Antibody designs against a Deinococcus helix-hairpin-helix protein

An arginine in a short helix, with another arginine right beside it, is the most distinctive residue of this site on a helix-hairpin-helix domain-containing protein from Deinococcus. The binder is an antibody Fv. All structures are computed, and each effect comes from comparing modelled interfaces, not from measurement.

Target: MPGRTMTRPGMPMMKLAVNIAPETQIAAVPGVGPKLAAAVVHARPFRNSADLIRRVKGIGPKNYVKLGLDRVFTS

Starting design: VH: QVQLVQSGAEVKKPGASVKVSCKASGYTNNNYWIHWVRQAPGQGLEWMGETNMGKDMTTYNEKFKGKATMTRDTSTSTAYMELSSLRSEDTAVYYCTILGGFPLYSSYWGQGTLVTVSS VL: DIVMTQTPLSLSVTPGQPASISCRSSQSLVDPDGNNLLEWYLQKPGQSPKLLIYKASERASGVPDRFSGSGSGTDFTLKISRVEAEDVGVYYCFQNQYLPLTFGQGTKLEIK

The predicted pose of the binder on its target:
């Protein structure tokens, strides 16, 4: 199931295709930033969030949810 | 379409090494992961590790650290797995595979390479 | 390591009859996105394994709709609604939530 949508009234929720999205878009996700975004791009493609968490230093199961990545990323 | 073609069967004596190759075709880039899976005679499947074809990233099943070395040659789209210090219990069919998911949402498996270790 | 336990270890089925295979994991396979990271593979005699089901219930490309997967958390089931002769082989469940990735011990399906 996709994560919950956090949107302003009248704006559609758009998920990022993590395996192909530009690094700059990944870095723009609140709490991610340029260092984590570079690590994400380096470790892709991911089959699922477990691949991402296993391969990306700085993203674990708890902060993946805390940063809302379950609602922002799709693969 | 994606194909994985592995090197042929090998017969080795205990203590020797073997290097199994896995040539991938049908991809337009090198951004995918090759997994290695073994199957001892009459037994089930066991995951050994994975390596990225274009980046220096490899993850081993801890059980096979020191036994297996996974490498690749990006220019030929070929993954390699070297097994060292072979023992009779290393006798198995070794598969390379691209497990399902992005980008293809299907799995692709090599035909398998039988490695026989006998004295 | 996550232990994947399949039951039964073998079954013999009359063509046209249903078959059901169970897989239990020693830990929950739910990932942080809420997906069940459980796959089913079929290895036909003399062949490499082929993916049947991913995310517990999604059929892989080209898999007939007589194959269905269900379950969540730790308990999963593969069902074949009408077994055909080409379905013979060994069925493996596989978890990709935790390293090392692990397979079940296999279930051999035969035709009587």
């Amino acid at each position: 199931m996709p994560g919950r949508t956090m949107t302003r009234p009248g704006m559609p929720m758009m998920k990022l295709a993590v395996n192909i999205a530009p690094e700059t878009q990944i870095a723009a996700v609140p709490g991610v930033g340029p260092k984590l975004a570079a690590a994400v791009v380096h470790a892709r493609p991911f089959r699922n969030s477990a691949d991402l968490i296993r391969r990306v230093k700085g993203i674990g199961p708890k902060n993946y949810v805390k940063l809302g990545l379950d609602r922002v990323f799709t693969s | 379409q994606v194909q994985l073609v592995q090197s042929g069967a090998e017969v080795k004596k205990p203590g020797a090494s073997v290097k199994v190759s896995c040539k991938a075709s049908g991809y337009t880039n090198n951004n995918y992961w090759i997994h290695w899976v073994r199957q001892a005679p009459g037994q089930g499947l066991e995951w050994m590790g994975e390596t990225n074809m274009g980046k220096d990233m490899t993850t081993y099943n801890e059980k096979f650290k020191g036994k297996a070395t996974m490498t690749r040659d990006t220019s030929t789209s070929t993954a390699y797995m070297e097994l060292s210090s072979l023992r009779s219990e290393d006798t198995a069919v070794y598969y390379c595979t691209i497990l399902g998911g992005f980008p293809l949402y299907s799995s692709y498996w090599g035909q398998g390479t039988l490695v026989t270790v006998s004295s | 390591d996550i232990v994947m336990t399949q039951t039964p270890l073998s079954l013999s089925v009359t063509p046209g009859q249903p078959a059901s295979i169970s897989c239990r994991s020693s830990q929950s396979l739910v990932d942080p996105d809420g997906n069940n990271l459980l796959e089913w593979y079929l290895q036909k005699p003399g062949q490499s394994p082929k993916l049947l089901i991913y995310k517990a219930s999604e059929r892989a490309s080209g898999v007939p709709d007589r194959f269905s997967g269900s379950g969540s958390g730790t308990d999963f089931t593969l069902k074949i609604s009408r077994v055909e002769a080409e379905d013979v082989g060994v069925y493996y469940c596989f978890q990709n939530q935790y390293l090392p990735l692990t397979f079940g011990q296999g279930t051999k399906l035969e035709i009587k």

That arginine is R54, and its neighbor is R55. Binder residues are marked HC (heavy chain) or LC (light chain) and numbered sequentially along each chain, not by an antibody scheme. Unmarked residues are the target's. Each design is compared with the working design, the best so far.

Design 1 combines HC G101→F in CDR-H3 with LC D31→E, LC D33→A and LC L37→K in CDR-L1. Beforehand, HC G101 grazes R47, LC D31 hydrogen-bonds to S49, LC D33 bonds to and rests on Y64, and LC L37 lies against N48. The set is predicted to diminish binding. It yields no reliable pose, so the cause cannot be traced.

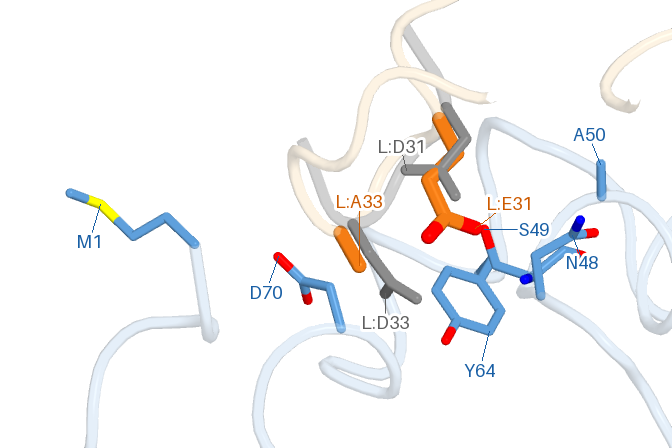
LC D33→A and LC D31→E, laid onto the earlier pose near S49 and Y64, with old side chains gray, new ones orange and target residues blue. Throughout, dashed lines are the polar contacts of just the one model drawn; the text goes by what most predictions agree on, which may be fewer bonds.

Design 2 makes HC F102→P in CDR-H3, where the phenylalanine only brushes N19. This is predicted to boost binding greatly, and it becomes the working design. The proline packs against R47 and S75, while the HC G100 backbone gains a hydrogen bond to R47, LC E39 forms a salt bridge with it, and HC N31 meets P45. The small, rigid ring probably shapes the loop to fit around R47.

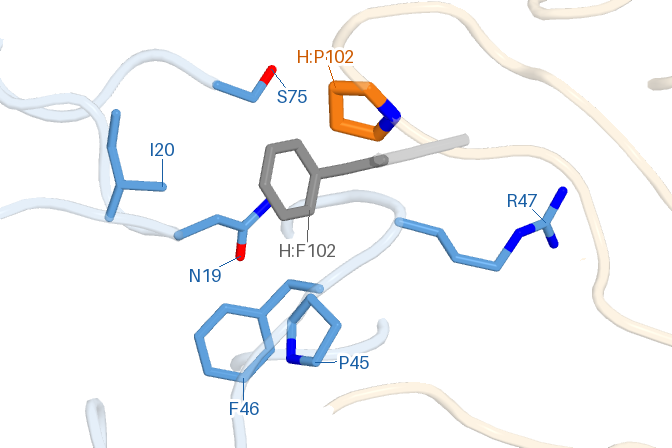
HC F102→P with N19, R47 and S75.

Design 3 carries HC W33→R, HC M57→I, HC G100→A and HC P102→Y. In CDR-H1, HC W33 packs against P45 and R55 and bonds to the P45 backbone. In CDR-H2, HC M57 covers H42 and A43, while HC G100 and HC P102 both engage R47. Together they are predicted to diminish binding sharply. The arginine bonds to the A43 and P45 backbones but brings positive charge next to R55, the isoleucine hardly reaches H42, and the tyrosine shifts to N19, I20 and P45. Repulsion and lost packing may both contribute.

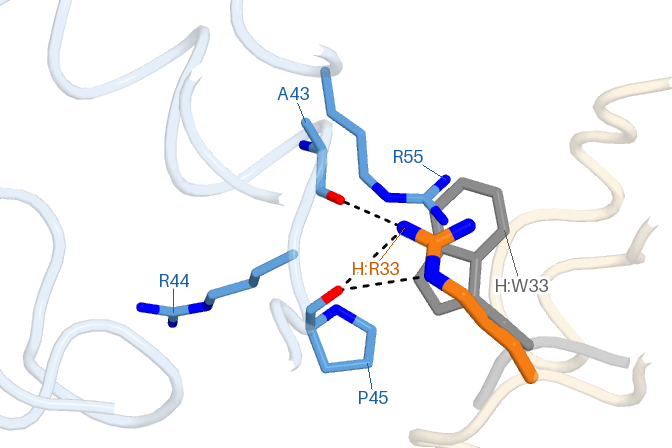
HC W33→R with A43, P45 and R55.

Design 4 tries HC M57→F, HC L99→N, HC Y105→K and LC P32→D. HC M57 rests on H42 and A43, HC L99 packs against R47, HC Y105 skims R47, and LC P32 sits on I53 and Y64. The combination is predicted to diminish binding severely. No dependable pose emerges, though trading nonpolar packing for polar groups is a plausible cost.

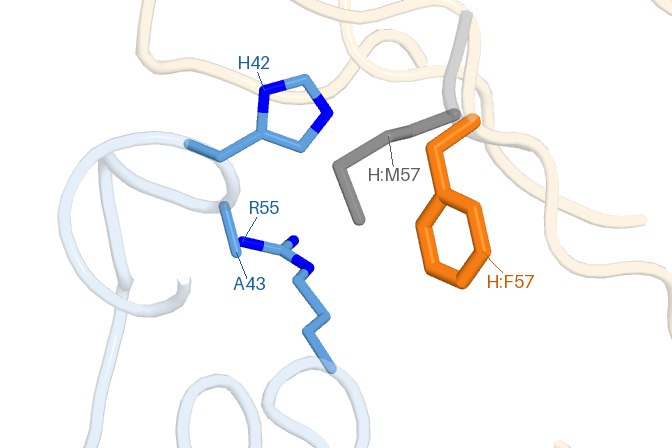
HC M57→F, laid onto the earlier pose beside H42, A43 and R55.

Design 5 makes LC N96→H in CDR-L3. The asparagine hydrogen-bonds to N48 and, through its backbone, to R54. The swap is predicted to diminish binding. Histidine keeps a bond to N48 and adds bonding and packing with R47, but the link to R54 disappears. The bulkier ring may displace the loop backbone.

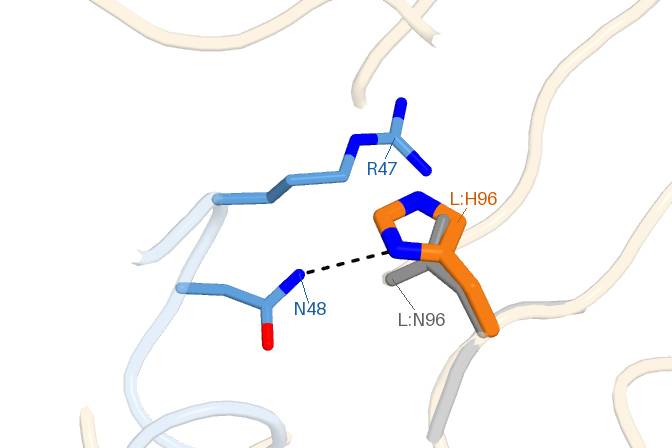
LC N96→H with R47 and N48.

Design 6 pairs HC N52→Q, at a residue barely reaching R44 and P45, with LC D31→E, LC D33→I and LC L37→F, at residues touching S49, Y64 and N48 respectively. These are predicted to diminish binding by a wide margin. The glutamine bonds to the R44 backbone, the glutamate keeps S49, and the phenylalanine adds A50. However, the isoleucine leaves Y64 for D70, and HC K55 loses its bonds to the V41 and H42 backbones. Those losses likely outweigh the gains.

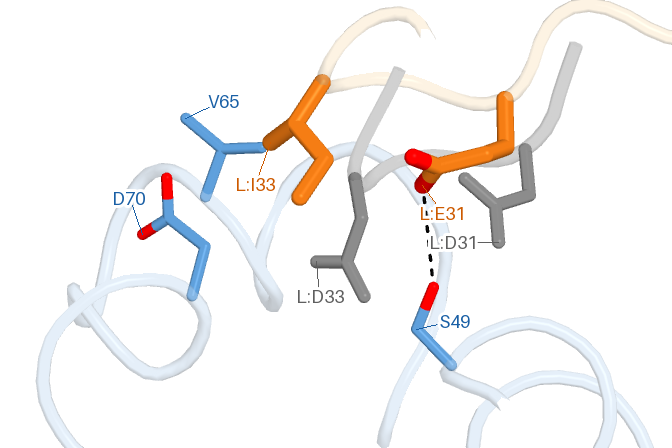
LC D33→I and LC D31→E near S49 and D70, with the old binder laid onto the new pose.

Design 7 introduces HC E50→P, HC Y105→F, LC L99→G and LC L101→E. HC E50 forms a salt bridge with R55, and LC L99 packs against R54, whereas HC Y105 and LC L101 merely graze R47 and R54 respectively. The net effect is predicted to diminish binding. The new glutamate pairs with R47 and R54, but neither the proline nor the phenylalanine holds a steady contact, and the glycine scarcely meets R54. The added charge pairing apparently cannot repay what is removed.

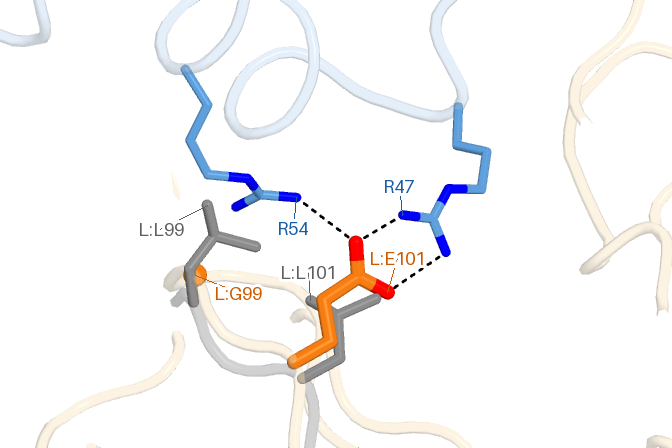
LC L101→E and LC L99→G with R47 and R54.

Design 8 consists of HC W33→D, HC L99→D, HC G101→Q and LC L37→H. The old residues contact P45 and R55 (HC W33), R47 (HC L99 and, faintly, HC G101) and N48 (LC L37). This is predicted to diminish binding heavily. Without a trustworthy pose the reason is open, but acids suited to a basic surface may be poor replacements for packing side chains.

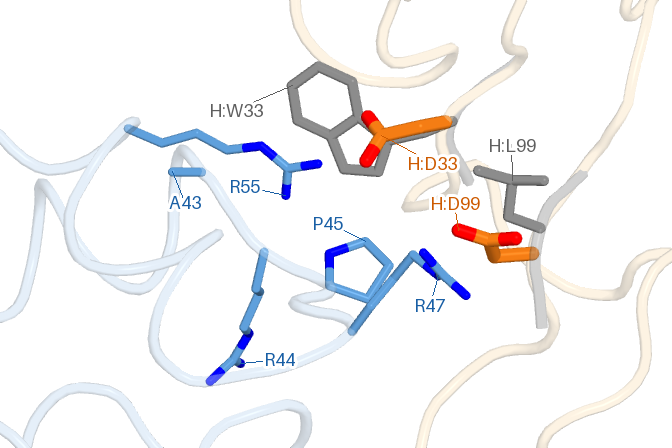
HC W33→D and HC L99→D, laid onto the earlier pose near P45, R47 and R55.

Design 9 tests HC W33→R alone, replacing the ring that lies on P45 and R55. It is predicted to diminish binding drastically. The complex has no settled pose. Losing the flat ring and putting positive charge beside R55 are likely reasons, and this substitution could account for much of design 3's result.

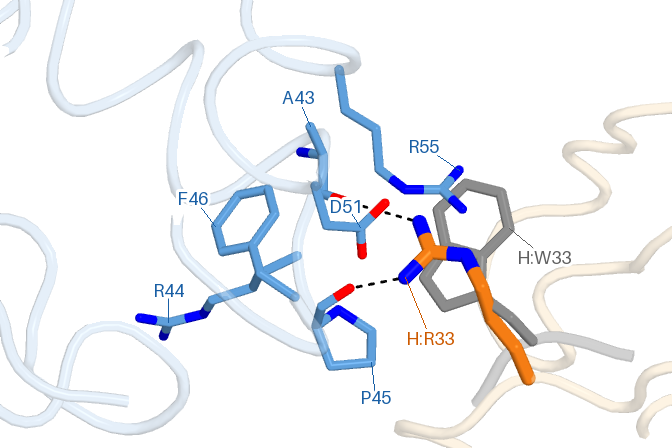
HC W33→R with P45, D51 and R55.

Design 10 makes LC L37→R, where leucine rests against N48. The change is predicted to diminish binding strongly. Arginine still packs there and HC E50 gains a salt bridge to R54, but the LC N96 and LC Q97 backbones both let go of R54. A long cation near R47 may unsettle the neighboring CDR-L3.

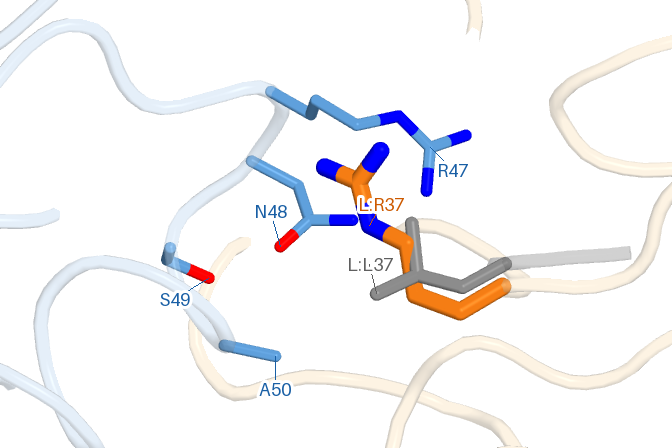
LC L37→R with R47, N48 and A50.

Design 11 combines HC G100→A, HC G101→Q, LC N96→D and LC Q97→M. The HC G100 backbone bonds to R47, which HC G101 just brushes. Both LC residues bond to R54 through their backbones, and LC N96 also bonds to N48. The set is predicted to boost binding, and all four substitutions join the working design. The aspartate keeps the asparagine's bonds and adds salt bridges to R47 and R54, while the glutamine packs against P45 and R47. The methionine retains its backbone bond, and the alanine loses its own. Charge pairing without added bulk probably helps, though no substitution is tested alone.

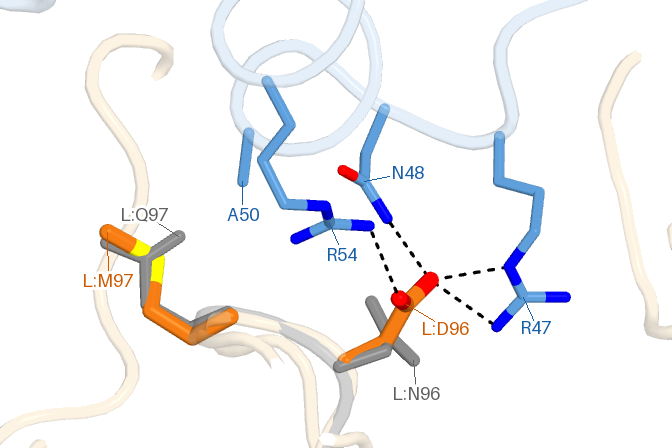
LC N96→D and LC Q97→M with R47, N48 and R54.

Design 12 makes HC W33→I at the tryptophan spanning P45 and R55. This is predicted to diminish binding. Isoleucine still packs against P45, but it lacks the ring NH that bonds to the backbone and no longer reaches R55. The salt bridge from HC E50 to R55 also goes. Greasiness alone seems insufficient here.

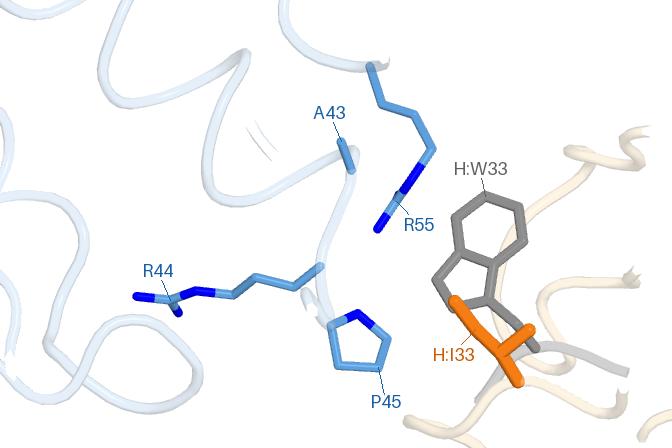
HC W33→I with P45 and R55.

Design 13 carries HC L99→F, HC P102→D, LC D33→E and LC L99→K. Both HC residues pack against R47, the proline also meeting S75. LC D33 bonds to S49 and Y64, and LC L99 lies on R54. Collectively they are predicted to diminish binding. The phenylalanine stays on R47 and the glutamate bonds to S49 and Y64, but the aspartate only skims S75 and the lysine places positive charge near R54 and R55. That repulsion and the missing proline are the likeliest costs.

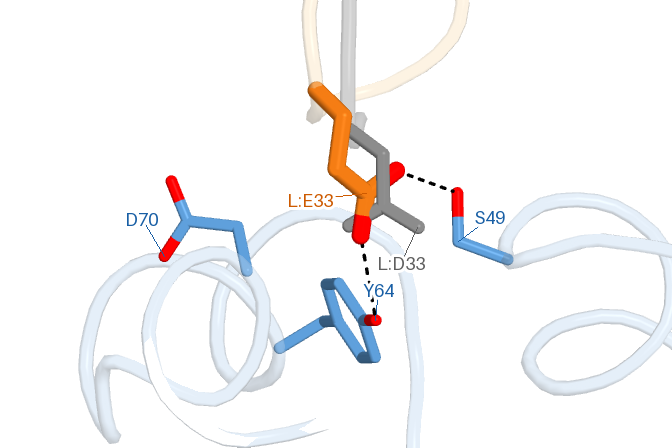
LC D33→E with S49, Y64 and D70.

Design 14 makes HC N52→H in CDR-H2, where asparagine lightly touches R44 and P45. It is predicted to leave binding about the same, so the working design stands. Histidine bonds to the R44 backbone, but HC K55 loses its bond there, and the LC D96 backbone releases R54. Gains and losses appear to cancel.

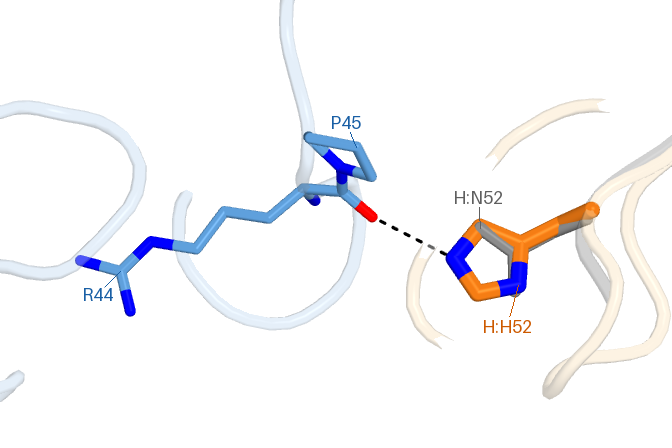
HC N52→H with R44 and P45.

Design 15 tries HC M57→E, HC Q101→G, LC D96→N and LC M97→R. HC M57 covers H42 and A43, HC Q101 packs against P45 and R47, LC D96 pairs with R47 and R54, and the LC M97 backbone bonds to R54. The result is predicted to diminish binding. The glutamate bonds to H42 but leaves A43, the arginine keeps the backbone bond, and the two reversions give up the glutamine's packing and the aspartate's salt bridges. This fits the reading of design 11, although the accompanying substitutions prevent a clean test.

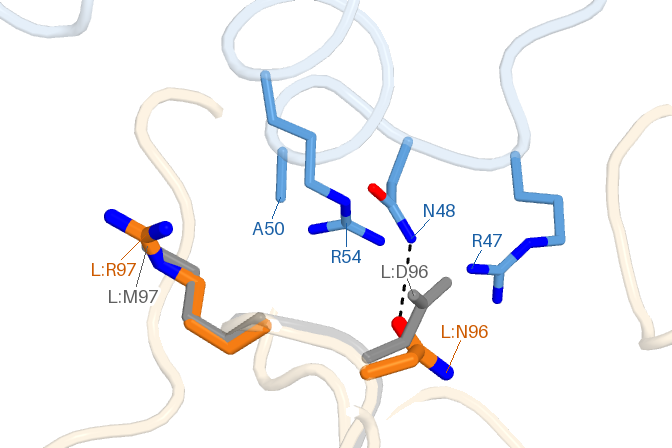
LC D96→N and LC M97→R with R47, N48 and R54.

Design 16 makes LC D33→F, at an aspartate that bonds to Y64, rests on it, and reaches S49 through its backbone. The substitution is predicted to diminish binding substantially. Phenylalanine packs against S49, Y64 and D70 but makes no hydrogen bonds, suggesting that this spot values polar pairing over extra surface.

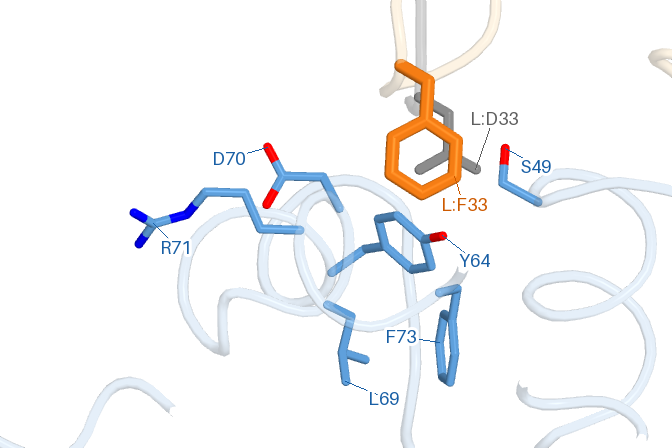
LC D33→F with S49, Y64 and D70.

The best design overall is design 11, which carries HC G100→A, HC G101→Q, HC F102→P, LC N96→D and LC Q97→M. Its interface is modelled with confidence, and it is predicted to bind far better than the start.

Final design: VH: QVQLVQSGAEVKKPGASVKVSCKASGYTNNNYWIHWVRQAPGQGLEWMGETNMGKDMTTYNEKFKGKATMTRDTSTSTAYMELSSLRSEDTAVYYCTILAQPPLYSSYWGQGTLVTVSS VL: DIVMTQTPLSLSVTPGQPASISCRSSQSLVDPDGNNLLEWYLQKPGQSPKLLIYKASERASGVPDRFSGSGSGTDFTLKISRVEAEDVGVYYCFQDMYLPLTFGQGTKLEIK

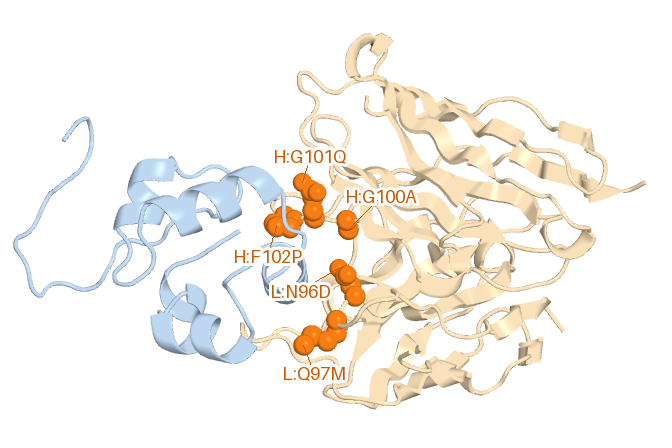
The whole final complex, with the target pale blue, the binder pale orange and side chains that differ from the start as orange spheres.

Against this target, the predictions favor a binder that combines packing and negative charge around R47, R54 and R55. Proline at HC 102 gives the clearest gain, with HC L99 and HC Q101 packing alongside it on R47. A compact acid at LC 96 appears to suit R47 and R54, provided the CDR-L3 backbone stays in reach of R54. HC 33 prefers tryptophan across P45 and R55, with HC E50 pairing with R55. LC 33 favors a hydrogen-bonding side chain such as aspartate facing Y64, and LC 37 is best left as leucine against N48. The nonpolar contacts of HC M57, LC P32 and LC L99 seem worth keeping, though they change only in combinations.

The predictions argue against arginine at HC 33 or LC 37, isoleucine at HC 33, histidine at LC 96 and phenylalanine at LC 33. More broadly, they discourage new positive charge near the target's arginines, and new contacts made at the expense of existing hydrogen bonds.